Interviewer: The binder covers a surface of strands, loops and helices on an IrrE N-terminal-like domain-containing protein.

The target sequence is: MDRLETLMSKYPNIDFKFDKKMPLELGGYTIGNRIIINANISKTEQYQWLLEEIGHVKTSIGDISNYHSHRNMQQENEARKWGYRNSISESKIKLLKKKHLETDYEIADELGLQVPYLHEIGFNYGLHFKHVID

The starting minibinder, of 63 residues, is: MFRFDEDPRGRVEFIERESRMFPGISRDLILALYRYFAENFENPEEAERAFVRSLRRLARRYQ

A model of the two together, with the target as the first chain:
């Protein structure tokens, strides 16, 4: 089972759907306990979007009638942080750095992540990744 | 007063407001998302929630 299927299997009460008609710029969205994933983006992108979407299900609380409210922004931040914590632990990143994976592209490749997403995770943990080897 | 699938004038004004609110997201993309959610949901309130949440997600990615 690939990691996308493995992740979905952990949440049997979530209704996962794939949609071929979604605009390419949007990787997925959540309504209640249903998650819709863009079928036309890469598996890496699907995995990264899915982590955040599950975060929304796990951390969703309250009224979204005012989408710019502090409460709605706080829910967005908590969903994003949930996704980072469930993609890779800080300790695993530090272990990879000890194993001589020095650049962001090497670490991202080992983890099966896109480089920009790795940097988002690093920012959340207070870690820095360099792009080149000096 | 504005809702999905209600008033054509209200629709135009809503799209223009969202374009001003999210300058990093093209007007064409905002309109495409609006059409997508309007066509794929029968409940206008659900469609609006999905649309708004999606705009916020995309806005974060363009920061």
């Amino acid at each position: 089972m690939d990691r996308l299927e493995t992740l979905m299997s952990k949440y049997p009460n979530i209704d996962f759907k794939f949609d071929k008609k979604m605009p390419l710029e949007l990787g997925g969205y959540t309504i209640g306990n249903r998650i819709i994933i863009n079928a036309n983006i890469s598996k890496t992108e699907q995995y990264q979007w899915l982590l955040e979407e599950i975060g929304h299900v796990k951390t969703s609380i309250g009224d979204i009638s005012n989408y710019h409210s502090h409460r709605n922004m706080q829910q967005e931040n908590e969903a994003r942080k949930w996704g980072y914590r469930n993609s890779i632990s800080e300790s695993k990143i530090k272990l990879l750095k000890k194993k001589h994976l020095e650049t962001d592209y090497e670490i991202a490749d080992e983890l099966g992540l896109q480089v920009p997403y790795l940097h988002e995770i690093g920012f959340n943990y207070g870690l820095h990744f360099k792009h080149v080897i000096d | 007063m504005f809702r999905f699938d209600e008033d054509p004038r209200g629709r135009v004004e809503f799209i223009e407001r969202e374009s001003r609110m999210f300058p990093g997201i093209s007007r064409d993309l905002i309109l495409a998302l609006y059409r997508y959610f309007a066509e794929n949901f029968e409940n206008p309130e659900e469609a609006e929630r999905a649309f708004v949440r999606s705009l916020r997600r995309l806005a974060r990615r363009y920061q």

How do they meet?

Designer: The binder's second helix lies on a largely hydrophobic patch around target Pro23, Leu26 and Tyr29. Its third helix brings arginines toward target Trp49, Glu52, Glu53 and Glu76, and the end of its first helix meets target Tyr67 and His68. All structures and outcomes here are computed rather than measured, with each effect resting on a model's assessment of the predicted interface.

Interviewer: The first trial changes binder Phe22 to Val, Phe37 to Met and Val52 to Ile. Is complex formation favoured or disfavoured?

Designer: Disfavoured, in the prediction, so the starting design stays the current lead. There, Phe22 rests against target Tyr67 and His68, Phe37 against Leu26 and Tyr29, and Val52 against Tyr67. The variant cannot be placed reliably. Losing two aromatic rings may cost packing, but no substitution can be blamed individually.

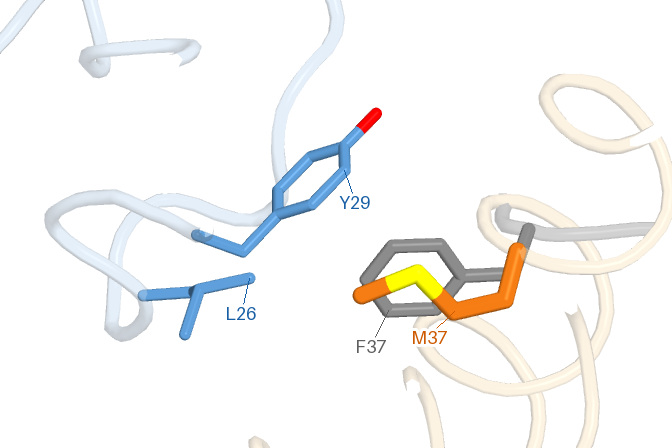
Binder Phe37 to Met beside target Leu26 and Tyr29, with the old side chain gray, the new one orange and target residues blue. Dashes in these pictures mark polar contacts in a single prediction; the text follows the consensus of the predictions, so the two can differ.

Interviewer: Does the variant with Leu33 to Gln, Arg60 to Tyr and Tyr62 to Arg outperform the current lead?

Designer: It is predicted to underperform, and its position is uncertain. In the lead, Leu33 covers target Pro23 and Leu26, Arg60 forms salt bridges with target Glu52 and Glu76, and Tyr62 grazes target Glu25. Making a hydrophobic contact polar or removing those bridges could each hurt.

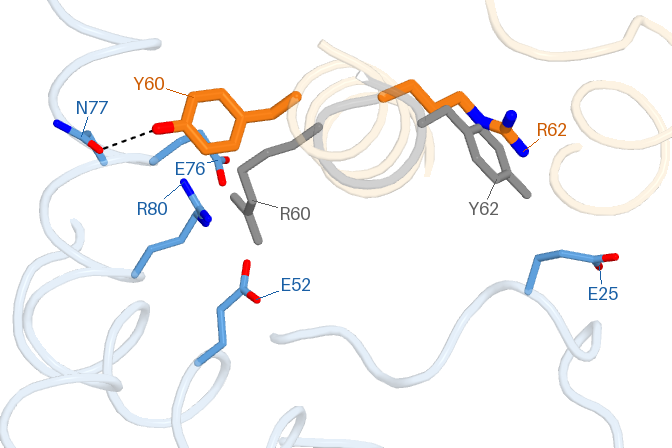
Binder Arg60 to Tyr and Tyr62 to Arg, with target Glu25, Glu52, Glu76 and Arg80.

Interviewer: True or false: Glu13 to Arg would impair recognition of the target.

Designer: False; predicted recognition stays steady. Neither side chain at this first-helix position keeps contact with the target, which may be why reversing the charge matters little. The lead is unchanged.

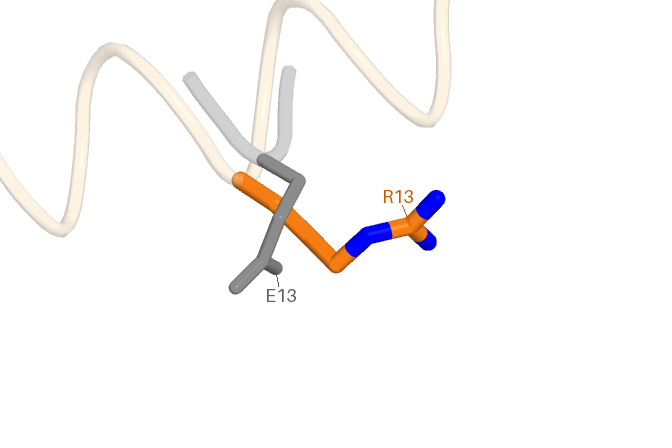
Binder Glu13 to Arg, with no target residue close enough to draw.

Interviewer: Compared with the current lead, does Arg57 to Lys improve binding?

Designer: Yes, predicted binding improves, and this becomes the current lead. On the third helix, arginine bridges target Glu52 and Glu53 and lies against Trp49 and Glu76. Lysine keeps the Glu53 bridge and Trp49 contact and adds a hydrogen bond to the backbone of target Gly28. Binder Arg61 now pairs with target Glu52, and binder Arg49 reaches target Tyr67. The smaller charged group plausibly fits this spot better.

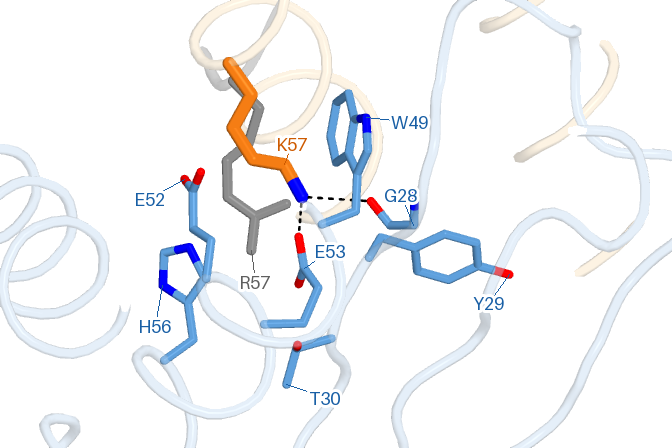
Binder Arg57 to Lys, with target Gly28, Trp49, Glu52 and Glu53.

Interviewer: Does Arg17 to Ala raise, lower or preserve binding?

Designer: It preserves modelled binding and is not kept. Neither residue at this first-helix site steadily touches the target. The bridge from binder Arg61 to target Glu52 disappears, suggesting that it is dispensable.

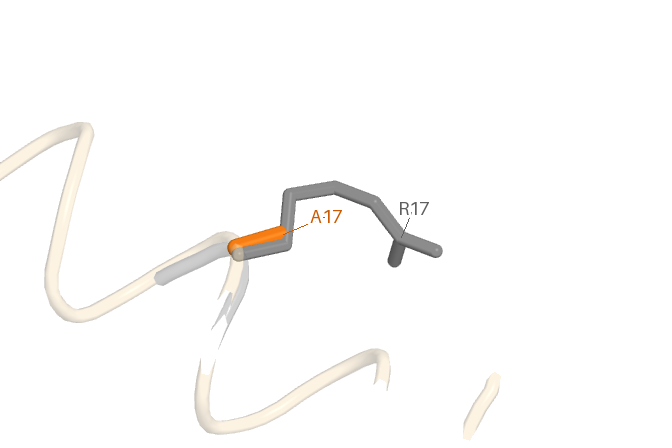
Binder Arg17 to Ala, with no target residue in drawing range.

Interviewer: Is complex formation favoured or disfavoured by Ile25 to Leu?

Designer: Neither, according to the prediction, so Ile25 stays. Both isomers sit in the loop after the first helix without lasting target contact. Binder Leu58 gains a contact with target Leu26, to no evident benefit.

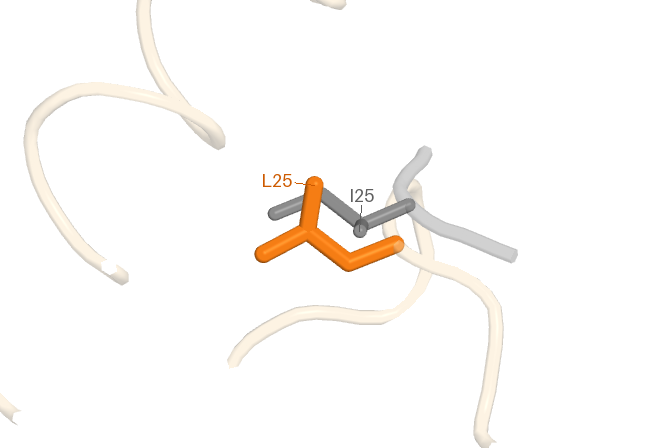
Binder Ile25 to Leu, with no target residue near enough to show.

Interviewer: Does the Phe2 to Asn variant outperform the current lead?

Designer: Its computed performance is on par, and the lead stands. Near the binder's amino terminus, neither the aromatic ring nor the small amide holds on to the target.

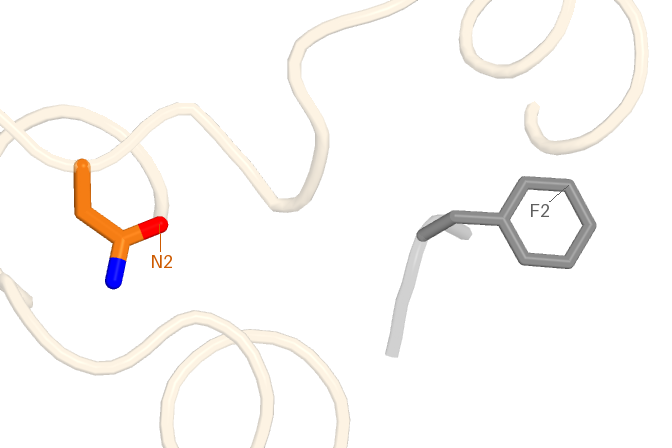
Binder Phe2 to Asn, with the old binder laid onto the new pose and no target residue in range.

Interviewer: Glu13 to Arg, now alongside Lys57, would impair recognition. True or false?

Designer: False; recognition is expected to hold steady, and the lead stays. Position 13 again has no stable partner, and binder Arg61 loses its bridge to target Glu52 without apparent cost.

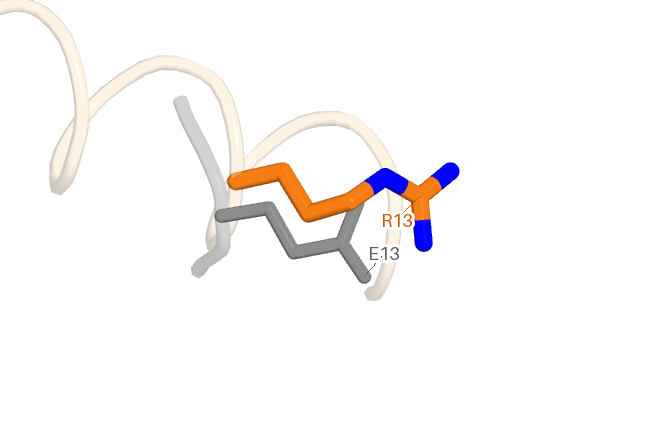
Binder Glu13 to Arg, with no target residue close enough to appear.

Interviewer: Against the current lead, does Glu46 to Leu improve binding?

Designer: No, predicted binding is on a par, so Glu46 remains. This third-helix glutamate rests on target Ile31, whereas leucine only brushes it, and binder Arg49 loses touch with target Tyr67. A more hydrophobic side chain does not automatically pack more closely.

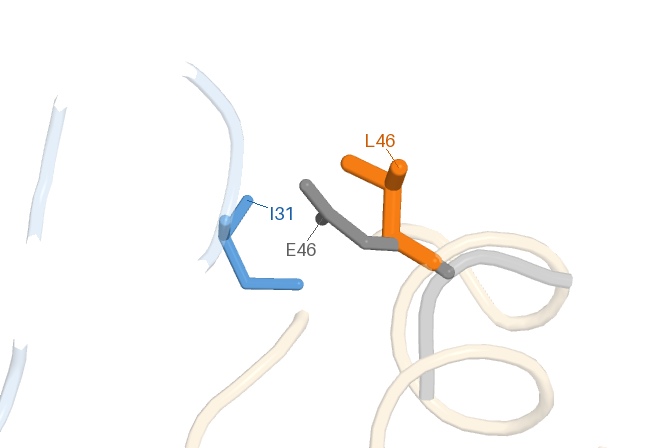
Binder Glu46 to Leu beside target Ile31.

Interviewer: Does Leu58 to Trp raise, lower or preserve binding?

Designer: It lowers predicted binding sharply and is dropped. Leu58, on the third helix, lies against target Glu25. With tryptophan there is no trustworthy arrangement to inspect, so I can only infer that the bulky ring does not fit.

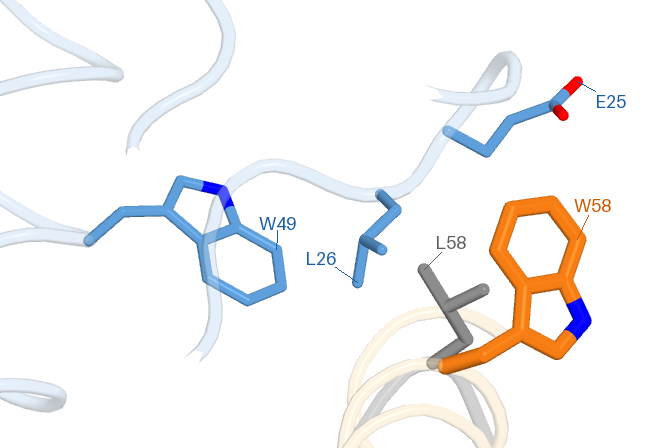
Binder Leu58 to Trp, with target Glu25, Leu26 and Trp49.

Interviewer: Take Arg53 to Lys, Ser54 to Gly and Leu58 to Asp together. Is complex formation favoured or disfavoured?

Designer: Strongly disfavoured in the model, and none is kept. In the lead, these residues touch target His56, Leu26 and Glu25, respectively; the variant has no dependable placement. Glycine may loosen the helix and aspartate may repel Glu25, but the effects cannot be separated.

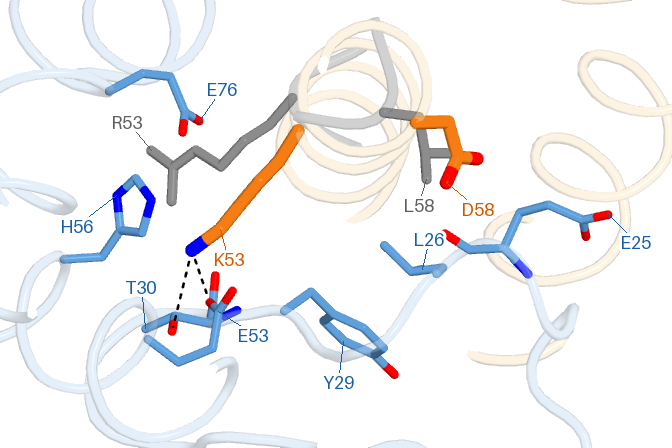
Binder Arg53 to Lys and Leu58 to Asp, with target Glu25, Leu26, His56 and Glu76.

Interviewer: Does combining Phe2 to Asn, Glu13 to Arg and Phe41 to Ile outperform the current lead?

Designer: It is predicted to, and all three carry forward. Positions 2 and 13 still lack steady target contacts. In the loop before the third helix, Phe41 touches target Tyr29 and Ile31, while Ile41 touches only Ile31. Since the other substitutions are neutral separately, Ile41 is the likeliest contributor, but it is not tested alone, and the contacts do not explain the gain.

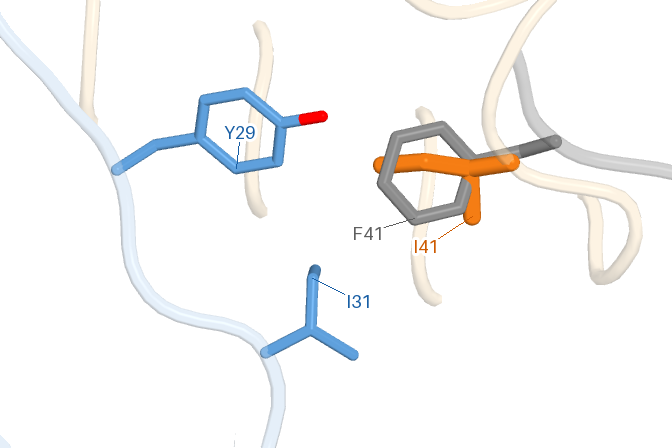
Binder Phe41 to Ile, with target Tyr29 and Ile31.

Interviewer: True or false: Met1 to Asn, Arg17 to Ala and Ala50 to Thr would together impair recognition.

Designer: False; modelled recognition is about the same, and the lead holds. Positions 1 and 17 engage nothing consistently. On the third helix, Ala50 skims target Tyr29, while threonine settles against Tyr29 and Ile31, yet that added packing brings no clear advantage.

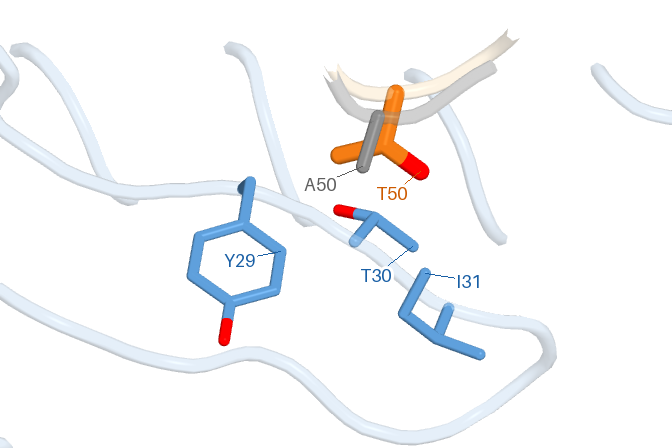
Binder Ala50 to Thr, with target Tyr29, Thr30 and Ile31.

Interviewer: Does the Phe14 to Ala version bind better than the current lead?

Designer: No, computed binding is comparable, so Phe14 stays. Neither residue makes steady target contact from the first helix. Elsewhere, target Tyr67 loses its packing with binder Glu48 and its backbone hydrogen bond with binder Arg56, apparently tolerably.

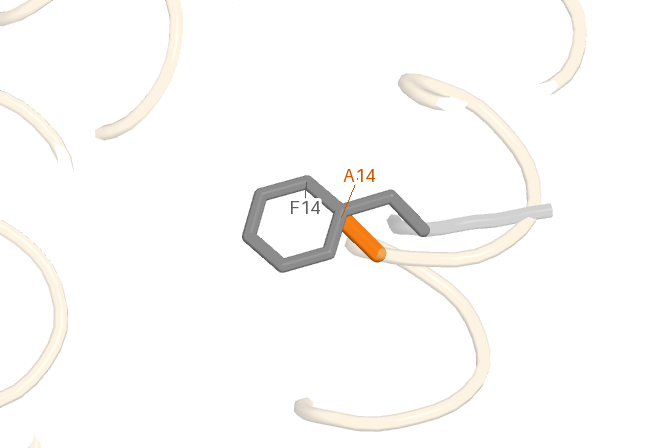
Binder Phe14 to Ala, with no target residue near enough to draw.

Interviewer: Do Phe14 to Ala, Arg17 to Ala and Glu18 to Leu together raise, lower or preserve binding?

Designer: They preserve it in the prediction and are not adopted. These first-helix positions have no persistent target contact in either design. Binder Glu48 leaves target Tyr67, and binder Arg56 loses its salt bridge to target Glu76, with little consequence.

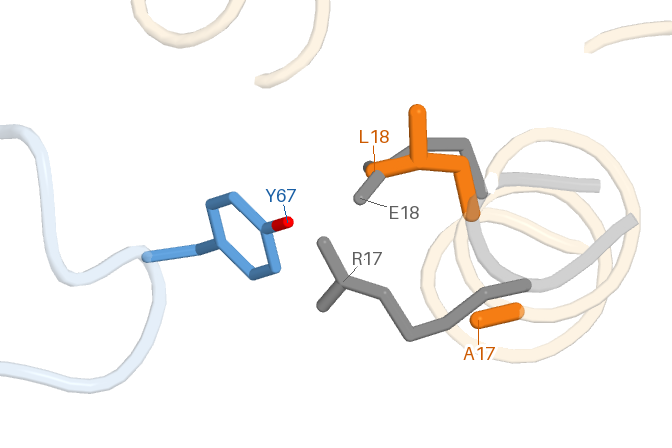
Binder Glu18 to Leu and Arg17 to Ala, with target Tyr67.

Interviewer: Is complex formation favoured or disfavoured by Glu45 to Asp?

Designer: Neither; predicted formation is unaffected, and Glu45 stays. Both acids, early in the third helix, lack a steady target partner. Target Glu76 gains packing with binder Arg53 and loses its bridge to binder Arg56, changes that may offset each other.

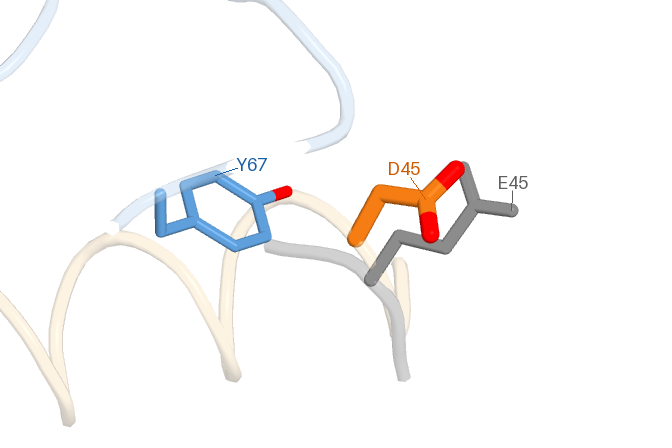
Binder Glu45 to Asp, with target Tyr67.

Interviewer: Does the variant with Arg17 to Ala, Met21 to Leu and Ala32 to Arg outperform the current lead?

Designer: Its expected performance is level, so the lead remains. Position 17 stays out of contact, and Leu21 gives up methionine's contact with target His68. On the second helix, Ala32 grazes target Pro23, whereas arginine bridges to target Glu25. Binder Arg53 gains target Glu76, but binder Glu48, Val52 and Arg56 lose contacts with target Tyr67. Gains and losses may cancel.

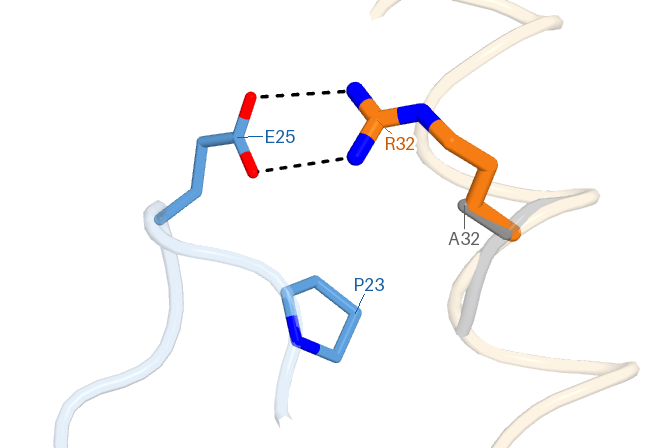
Binder Ala32 to Arg, with target Pro23 and Glu25.

Interviewer: Tyr36 to Trp, Lys57 to Gln and Leu58 to Val would impair recognition. True or false?

Designer: True, predicted recognition is impaired, and the set is dropped. Tyr36, on the second helix, hydrogen-bonds to target Asp19 and Tyr29. Tryptophan keeps the Asp19 bond and reaches target Leu26 and Ile36, but loses Tyr29. Gln57 replaces the salt bridge to target Glu53 with a hydrogen bond and loses the Gly28 backbone bond. Val58 retains target Glu25 but not Trp49, which Leu58 touches in this lead. Other contacts shift too, and any of these losses could contribute.

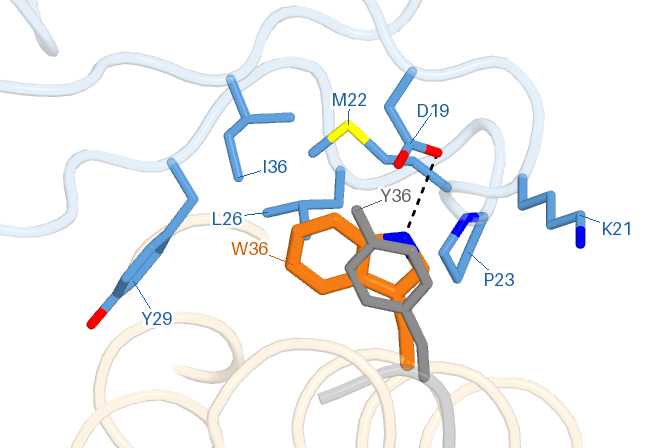
Binder Tyr36 to Trp, with target Asp19, Pro23, Leu26, Tyr29 and Ile36.

Interviewer: Does Arg17 to Ala alone, on the current lead, raise, lower or preserve binding?

Designer: It preserves predicted binding, so Arg17 stays. Again, neither side chain has a lasting contact with the target.

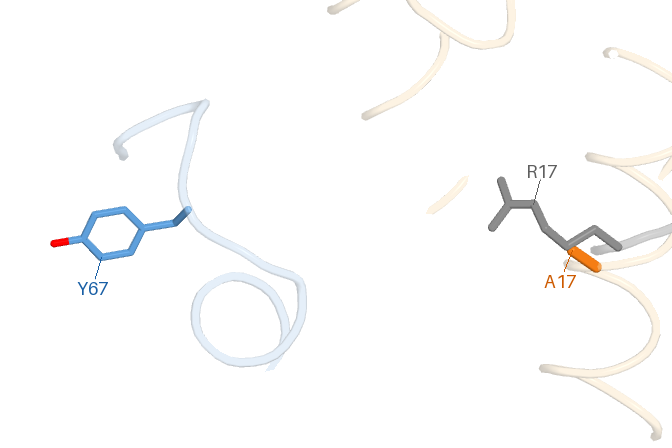
Binder Arg17 to Ala, with target Tyr67.

Interviewer: Which design comes out best overall?

Designer: The one carrying Phe2 to Asn, Glu13 to Arg, Phe41 to Ile and Arg57 to Lys. It is predicted to bind better than the start, with moderate confidence in its interface.

Its sequence is: MNRFDEDPRGRVRFIERESRMFPGISRDLILALYRYFAENIENPEEAERAFVRSLRKLARRYQ

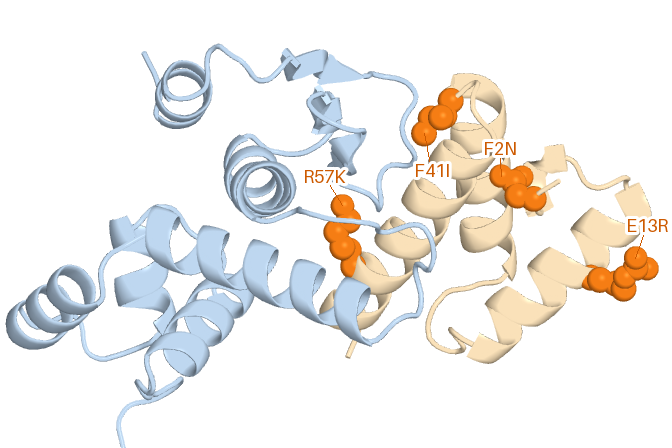
The whole final complex, with the target pale blue, the binder pale orange and side chains that differ from the start as orange spheres.

Interviewer: What does this target want from a binder?

Designer: The predictions favour a hydrophobic second-helix face, with binder Leu33, Tyr36 and Phe37 covering target Pro23, Leu26 and Tyr29, and Tyr36 also hydrogen-bonding to target Asp19 and Tyr29. That rests on contacts and combined substitutions, as does the apparent preference for aliphatic Ile41 against target Ile31.

On the third helix, they favour lysine at 57, whose compact positive tip reaches target Glu53 and the Gly28 backbone, and a medium-sized hydrophobic residue, leucine, at 58 against target Glu25 and Trp49. Binder Arg53 and Arg56 supply positive charge near target Glu76.

They argue against tryptophan at 58 and, less specifically, against combinations that strip aromatic packing, make hydrophobic contacts polar or remove the charges facing the target's glutamates. Substitutions at positions without steady target contact make little predicted difference on their own, and an extra contact is not by itself a sign of a better design.